# Fitting a minibinder to the helical face of DarP

A phenylalanine lies on one helix of the target, its nonpolar ring set in a surface rich in arginine, lysine and glutamine. The target is DarP, the dual-action ribosomal maturation protein, from Cellvibrionales, and the binder is a helical miniprotein of 63 residues. All structures and binding effects here are model predictions, and experiments might show otherwise.

Target sequence: MTDSDIKNNTDNDNNEEDLVSKSQLKRDSHALQDMGSKLVEMPLGQLAKFNLPDNLKDAITEARRLKNREGKRRQLQYIGKLMRTADISFIEETLERMDHQSQTYRQHFMQLETLRDRLISQGNPVIEELMEKYPTADRQQLRNLQRQAARELELKKAPTASKKIFAYLRQLSE

Starting binder: SLREEIEDKFFDLMDDLFEEVKENAEEVGKEKGISVEEAEKEMKDPLYDFMWQFMIKLKEVFQ

That phenylalanine is the target's F109. At the start, the binder's first helix meets it with F11 and F18, while nearby acidic side chains pair with the target's R116, K163 and R170. The second helix reaches F109 with Y48 and M51, then runs past the target's Y105 toward Q46 and P43. Each round makes one or more swaps in the reference, the best design up to that point.

## 1. F18N

After F18N, the binder is predicted to bind much as before. The original ring in the first helix rests against the target's F109, whereas the smaller, polar asparagine gives up that contact and hydrogen-bonds to the target's E113. The new bond may offset the lost packing, or this position may simply contribute little. The reference keeps F18.

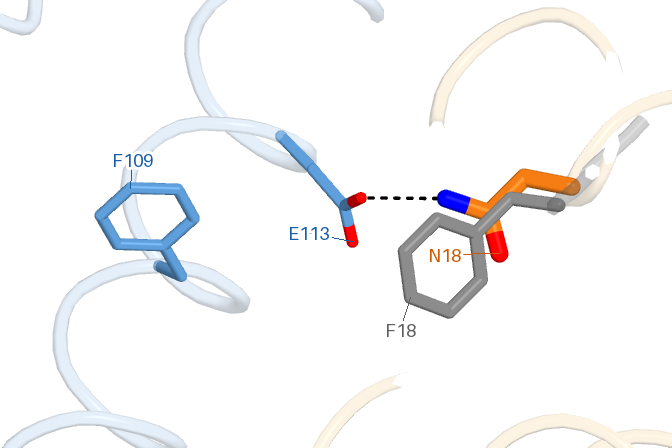
F18N beside the target's F109 and E113, with the old side chain in gray, the new one in orange and target residues in blue. Throughout, dashed lines are the polar contacts of just the one model drawn; the text counts only contacts that most of the models share.

## 2. E19W + K57E

With E19W + K57E, the binder is expected to hold the target more tightly. In the first helix, E19 has no lasting partner, but tryptophan reaches P159 in a target loop, and proline rings often stack well against aromatic faces. In the second helix, position 57 touches the target's P43 with either charge.

Salt bridges also appear from binder D12 to target K163 and from binder K44 to target E113. The tryptophan contact is a plausible source of the gain, but neither swap is tested alone. Both enter the reference.

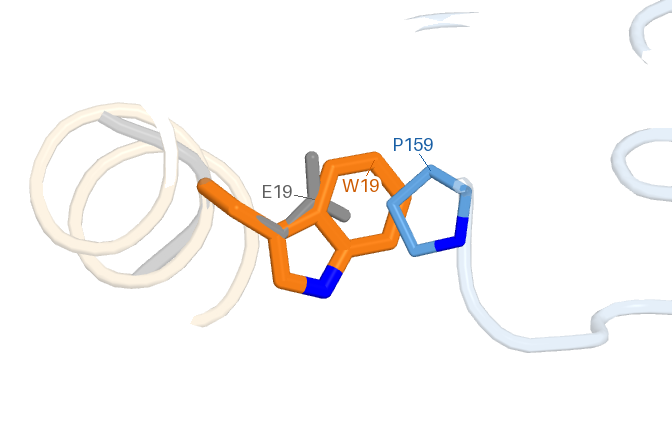
E19W and the target's P159, with the old binder laid onto the new pose.

## 3. I56V

I56V, in the binder's second helix, leaves predicted binding essentially as it is. Valine is a methylene group smaller than isoleucine yet still lies against the target's Q46, so the extra carbon appears dispensable. The binder's Q53 slips away from target P43 at no evident cost. I56 stays.

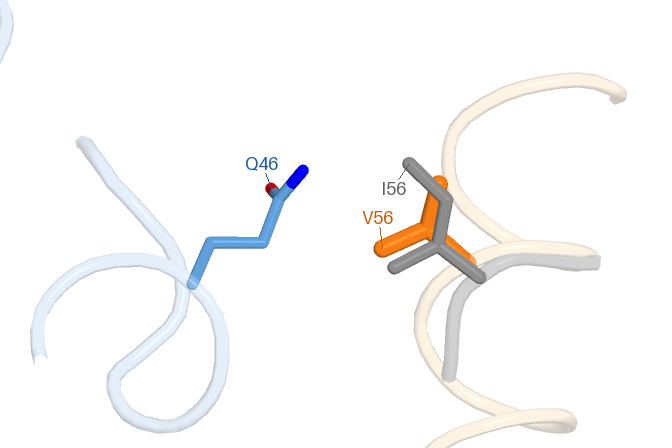
I56V next to the target's Q46.

## 4. D45A + Y48M

The D45A + Y48M variant falls far below the reference in predicted binding. Both positions lie in the second helix. In the reference, D45 holds the target's R106 through a salt bridge and a backbone hydrogen bond, while Y48 lies against target R106, F109 and M110 and hydrogen-bonds to E113.

The variant cannot be placed reliably on the target, so its contacts are unknown. Alanine lacks the charge, and methionine lacks the ring and hydroxyl; either loss could matter. Both swaps are discarded.

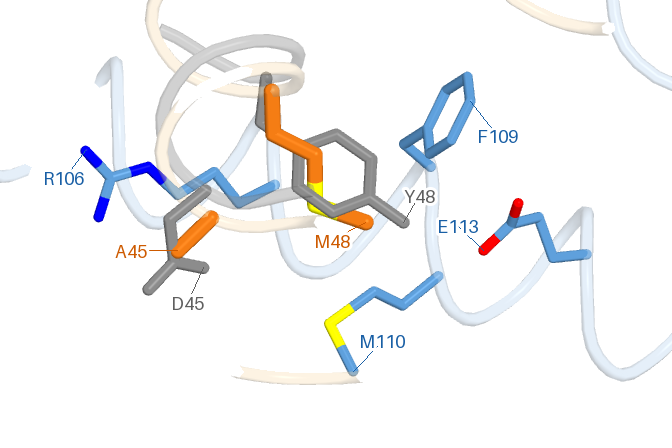
The sites of D45A + Y48M, with the target's R106, F109, M110 and E113.

## 5. E57Q

The model suggests that E57Q has little effect on recognition of the target. Glutamine keeps the shape of glutamate without its charge and still touches the target's P43, although the binder's Q53 loses contact with that proline. A negative charge at 57 therefore seems unnecessary for the gain in round 2. The reference retains E57.

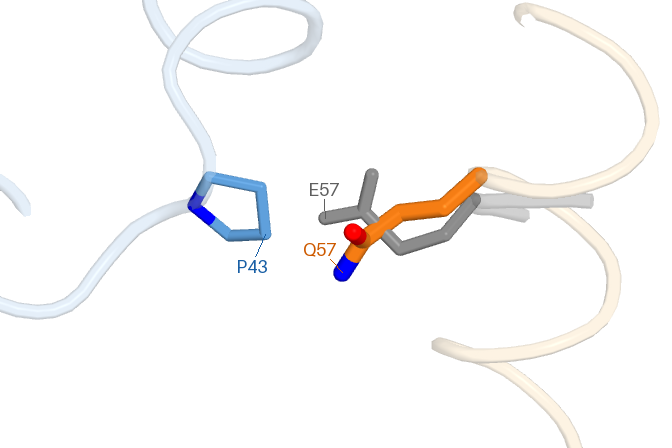
E57Q beside the target's P43.

## 6. I56Y

After I56Y, predicted binding is about the same. Tyrosine preserves the contact with the target's Q46 and extends to its K49. The binder's W52 also picks up target Q46 and M98, and binder D45 settles against target R106. The broader footprint brings no clear benefit, which suggests that this end of the interface is indifferent to size. I56 remains.

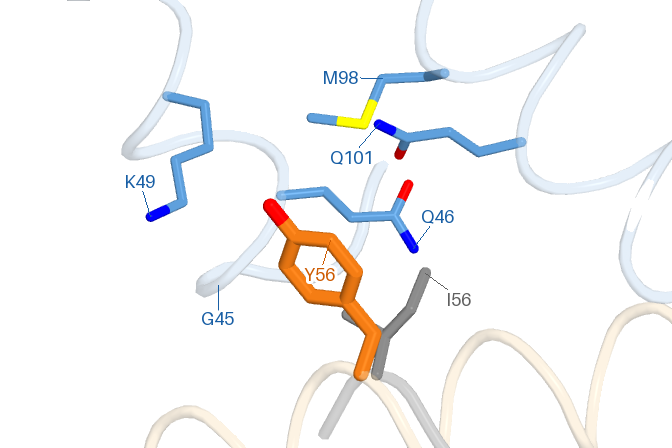
I56Y among the target's G45, Q46, K49, M98 and Q101.

## 7. M51S

With M51S, the binder is predicted to grip the target more firmly. Methionine in the second helix spans the target's Y105 and F109. Serine gives up F109 but stays against Y105 and adds a hydrogen bond to it. A short hydroxyl side chain may suit this spot because it offers the tyrosine a polar partner with little flexibility to lose on binding.

Elsewhere, binder E7 gains a salt bridge to target R170, binder K22 moves away from the like-charged target R116, and binder E57 loosens from P43. These shifts may contribute too. S51 joins the reference.

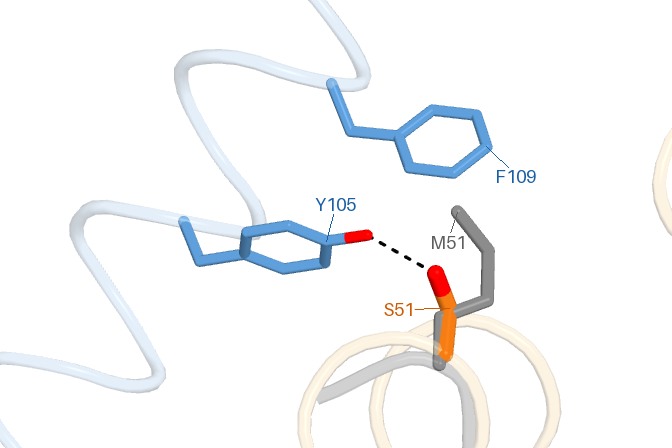
M51S with the target's Y105 and F109.

## 8. W52F

W52F in the binder makes no appreciable difference to computed binding. From the second helix, phenylalanine covers the same target residues as tryptophan, namely Q101, S102 and Y105, and binder E57 gains a hydrogen bond to target Q46. The smaller aromatic ring appears sufficient for this patch. The reference keeps W52.

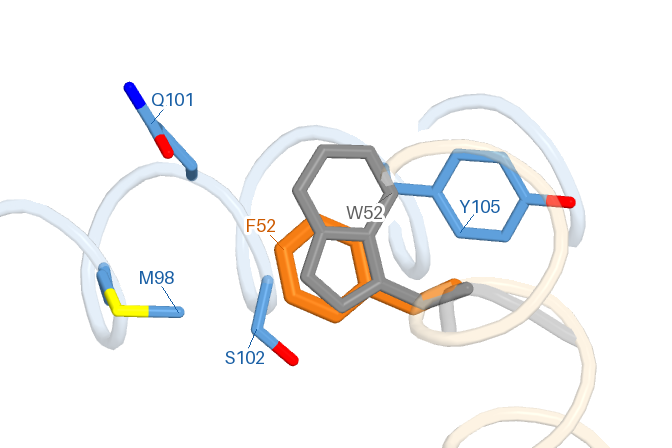
W52F against the target's M98, Q101, S102 and Y105.

## 9. F11H + I56E

The F11H + I56E variant is predicted to bind far more weakly than the reference. F11 nestles among the target's F109, F166 and R170. The more polar histidine touches and hydrogen-bonds to R170 but leaves both phenylalanines, and the binder's E7 loses its salt bridge to R170.

At the other end, E56 stays against target Q46 and forms a salt bridge with target K49. Since position 56 has tolerated other swaps, the lost aromatic packing is the likelier cause, though the paired change cannot establish that. Neither swap is kept.

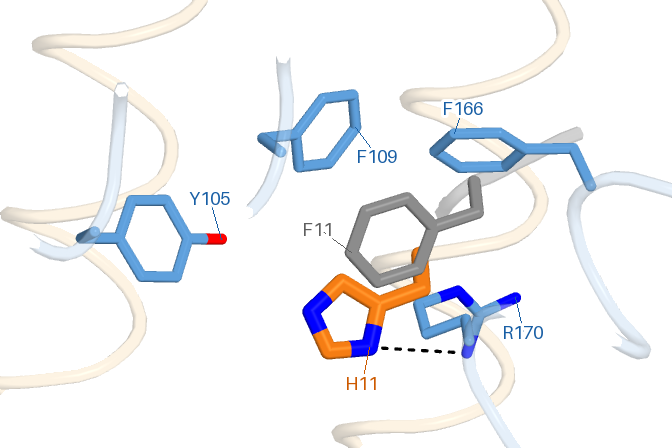
F11H with the target's Y105, F109, F166 and R170.

## 10. F11L

The model indicates that F11L hinders recognition of the target. Leucine is still hydrophobic and still meets the target's F109 and R170, but it does not reach F166. The binder's D12 takes up a salt bridge with R170 as E7 loses its own, and binder W19 gains contact with target S162 and K163.

Those additions do not make up the difference. Leucine and histidine both miss F166, suggesting that the site favors a broad nonpolar ring able to span both target phenylalanines. F11 stays.

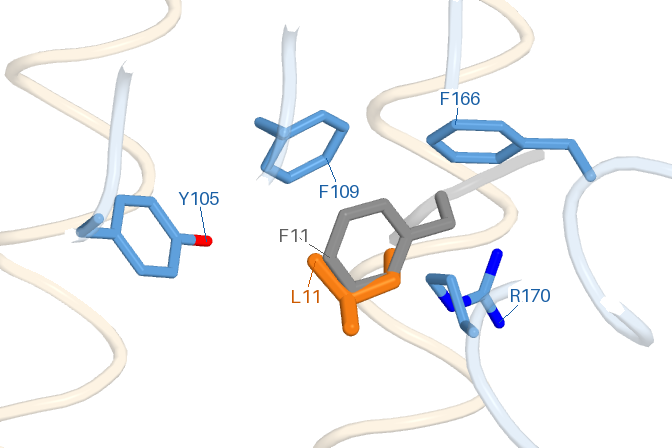
F11L amid the target's Y105, F109, F166 and R170.

## 11. F11L + E60D

After F11L + E60D, the binder is expected to bind far more loosely. Leucine again misses the target's F166, and binder E7 again loses R170. Late in the second helix, E60 only grazes target G45, Q46 and K49, while the shorter aspartate hydrogen-bonds to Q46.

The drop exceeds that of F11L alone, so E60D seems to add a penalty in this setting. Its own contacts do not explain why, although binder K22 does return to the vicinity of the like-charged target R116. The reference is unchanged.

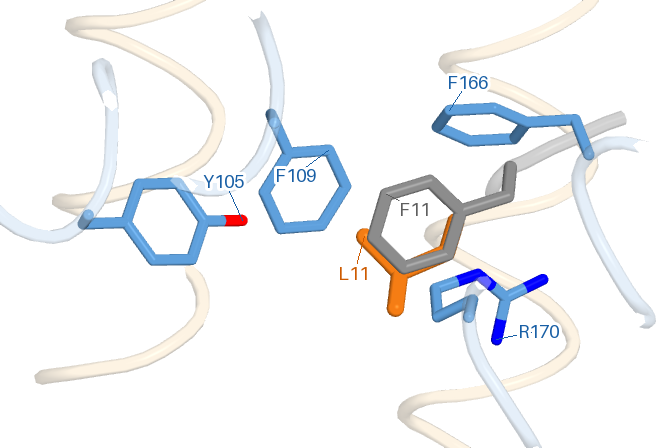
F11L, from the F11L + E60D variant, with the target's Y105, F109, F166 and R170.

## 12. Y48R + E57F

With Y48R + E57F, predicted affinity falls sharply. Arginine still lies along the target's R106, F109 and M110, and it replaces the tyrosine's hydrogen bond to E113 with a salt bridge. However, it also puts a flexible, positive side chain beside R106, where a rigid, neutral ring may fit better.

Position 57 goes from brushing the target's P43 to having no stable partner. Both variants that replace Y48 fare badly, which points toward the tyrosine, but each carries a second swap. These two are dropped.

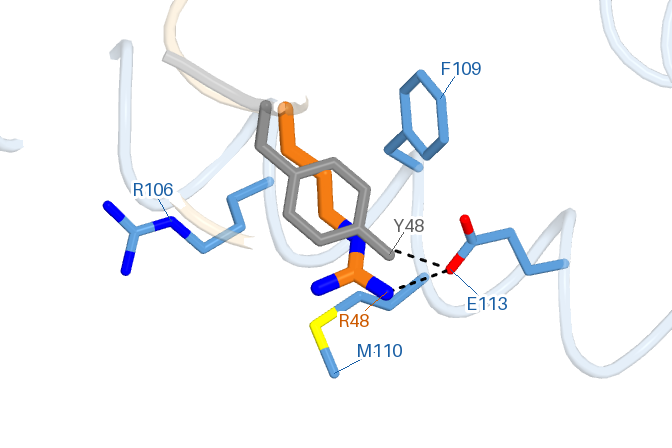
Y48R with the target's R106, F109, M110 and E113.

## 13. D15L

D15L, in the binder's first helix, strengthens predicted binding. Aspartate forms a salt bridge with the target's R116 and touches K163. Leucine gives up the bridge, keeps K163 and gains F166, the same target ring that binder F11 contacts. Binder E60 also settles against target G45.

A charged group pays to shed its water on binding, and a salt bridge does not always repay that cost. Extending the nonpolar patch over F166 appears to be worth more here. L15 is carried into the reference.

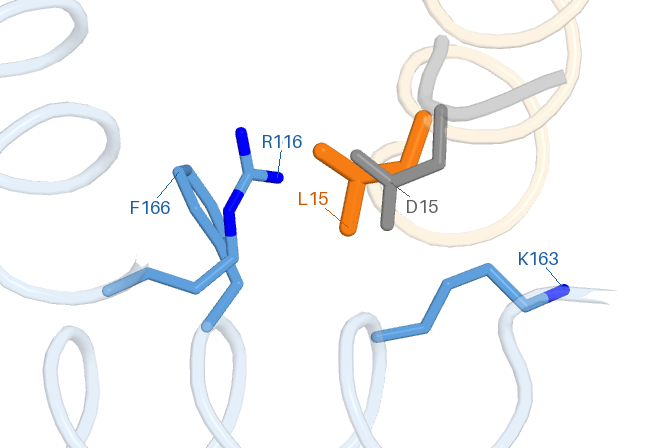
D15L among the target's R116, K163 and F166.

## 14. D49E

The D49E variant roughly matches the reference in modelled binding. Lengthening this acid in the second helix exchanges a salt bridge with the target's R106 for a hydrogen bond to its S102. The binder's D45 still pairs with R106, which may be why the exchange costs so little. D49 is retained.

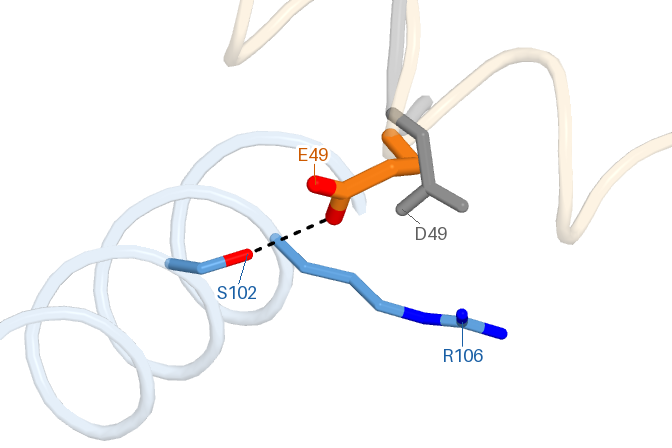
D49E with the target's S102 and R106.

## 15. D12R + Q53F

The model suggests that D12R + Q53F severely impairs recognition of the target. In the reference, D12 lies against the target's K163 and forms a salt bridge with it, whereas Q53 makes only glancing contact with target P43.

No dependable bound arrangement emerges for the variant. Placing arginine opposite a lysine would turn attraction into repulsion, a reasonable explanation, but the added phenylalanine cannot be ruled out. Neither swap goes forward.

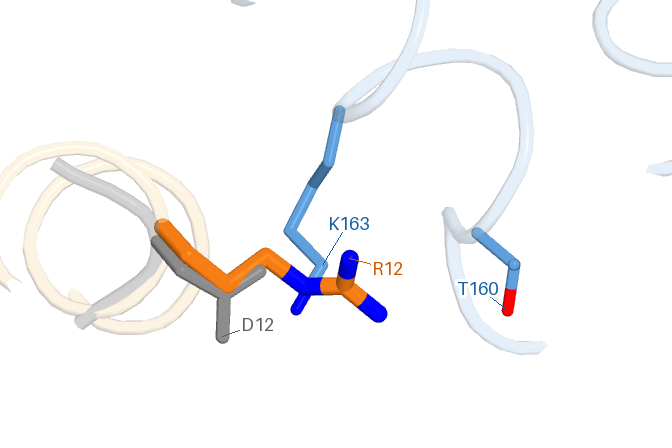
D12R near the target's T160 and K163, with the variant laid onto the earlier design's pose.

## 16. Q53E + I56K

After Q53E + I56K, the binder is expected to bind about as well as before. Position 53 loses its faint touch on the target's P43, and lysine at 56 meets target Q46 just as isoleucine does. Binder E60 drifts from target G45. This end of the second helix appears to accommodate these charges, although the two effects could offset each other. The reference stands.

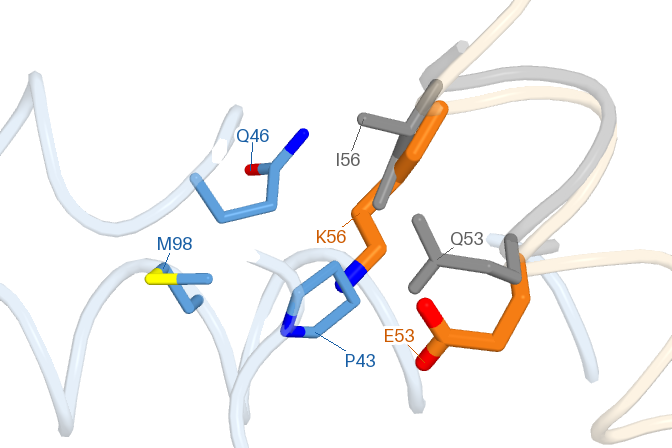
Q53E + I56K with the target's P43, Q46 and M98.

## 17. F18M

With F18M, predicted binding is little changed. Phenylalanine in the present reference touches the target's F109 and E113, while methionine keeps only F109. Together with the asparagine of round 1, this suggests that position 18 has no strict need for an aromatic ring. F18 remains.

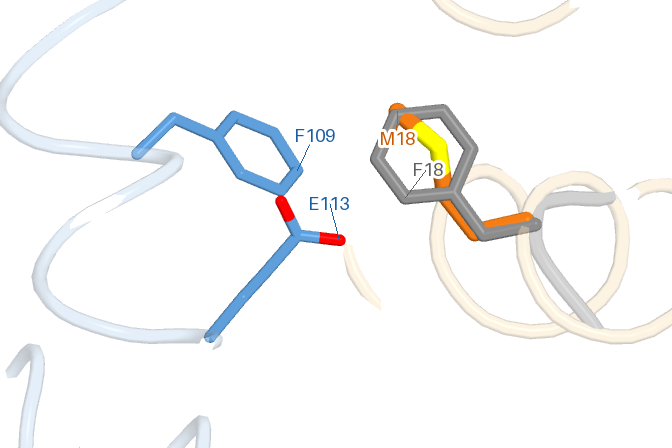
F18M beside the target's F109 and E113.

## What DarP asks of a binder

The best design is the reference established in round 13, carrying D15L + E19W + M51S + K57E. It is predicted to bind far better than the starting design, and its interface is modelled with confidence.

Final binder: SLREEIEDKFFDLMLDLFWEVKENAEEVGKEKGISVEEAEKEMKDPLYDFSWQFMIELKEVFQ

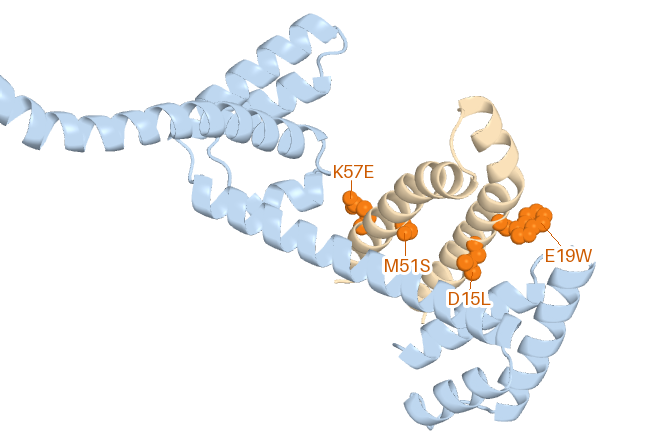
The whole final complex, with the target in pale blue, the binder in pale orange and the side chains that differ from the start as orange spheres.

The predictions favor a nonpolar center on the binder's first helix, with phenylalanine at 11 spanning the target's F109 and F166 and leucine at 15 extending the cover over F166. Tryptophan at 19, against target P159, belongs to a favorable pair of swaps. On the second helix, they favor a small hydroxyl side chain at 51 for target Y105 and, less certainly, tyrosine at 48 beside target F109 and E113.

Around this center, the favored design sets acids against the target's basic residues: E7 and D8 face R170, D12 and D16 face K163, and D45 and D49 face R106. Binder K44 complements target E113. Positions 18, 56 and 57 allow some variety, 52 takes tryptophan or phenylalanine, and 49 takes either acid.

The clearest thing to avoid is shrinking F11. On the evidence of paired swaps, the predictions also discourage a polar ring at 11, replacing Y48, removing the charge at 45, reversing it at 12 and shortening E60. An added salt bridge or hydrogen bond is no assurance of tighter predicted binding, particularly when it comes at the expense of packing against the target's F166.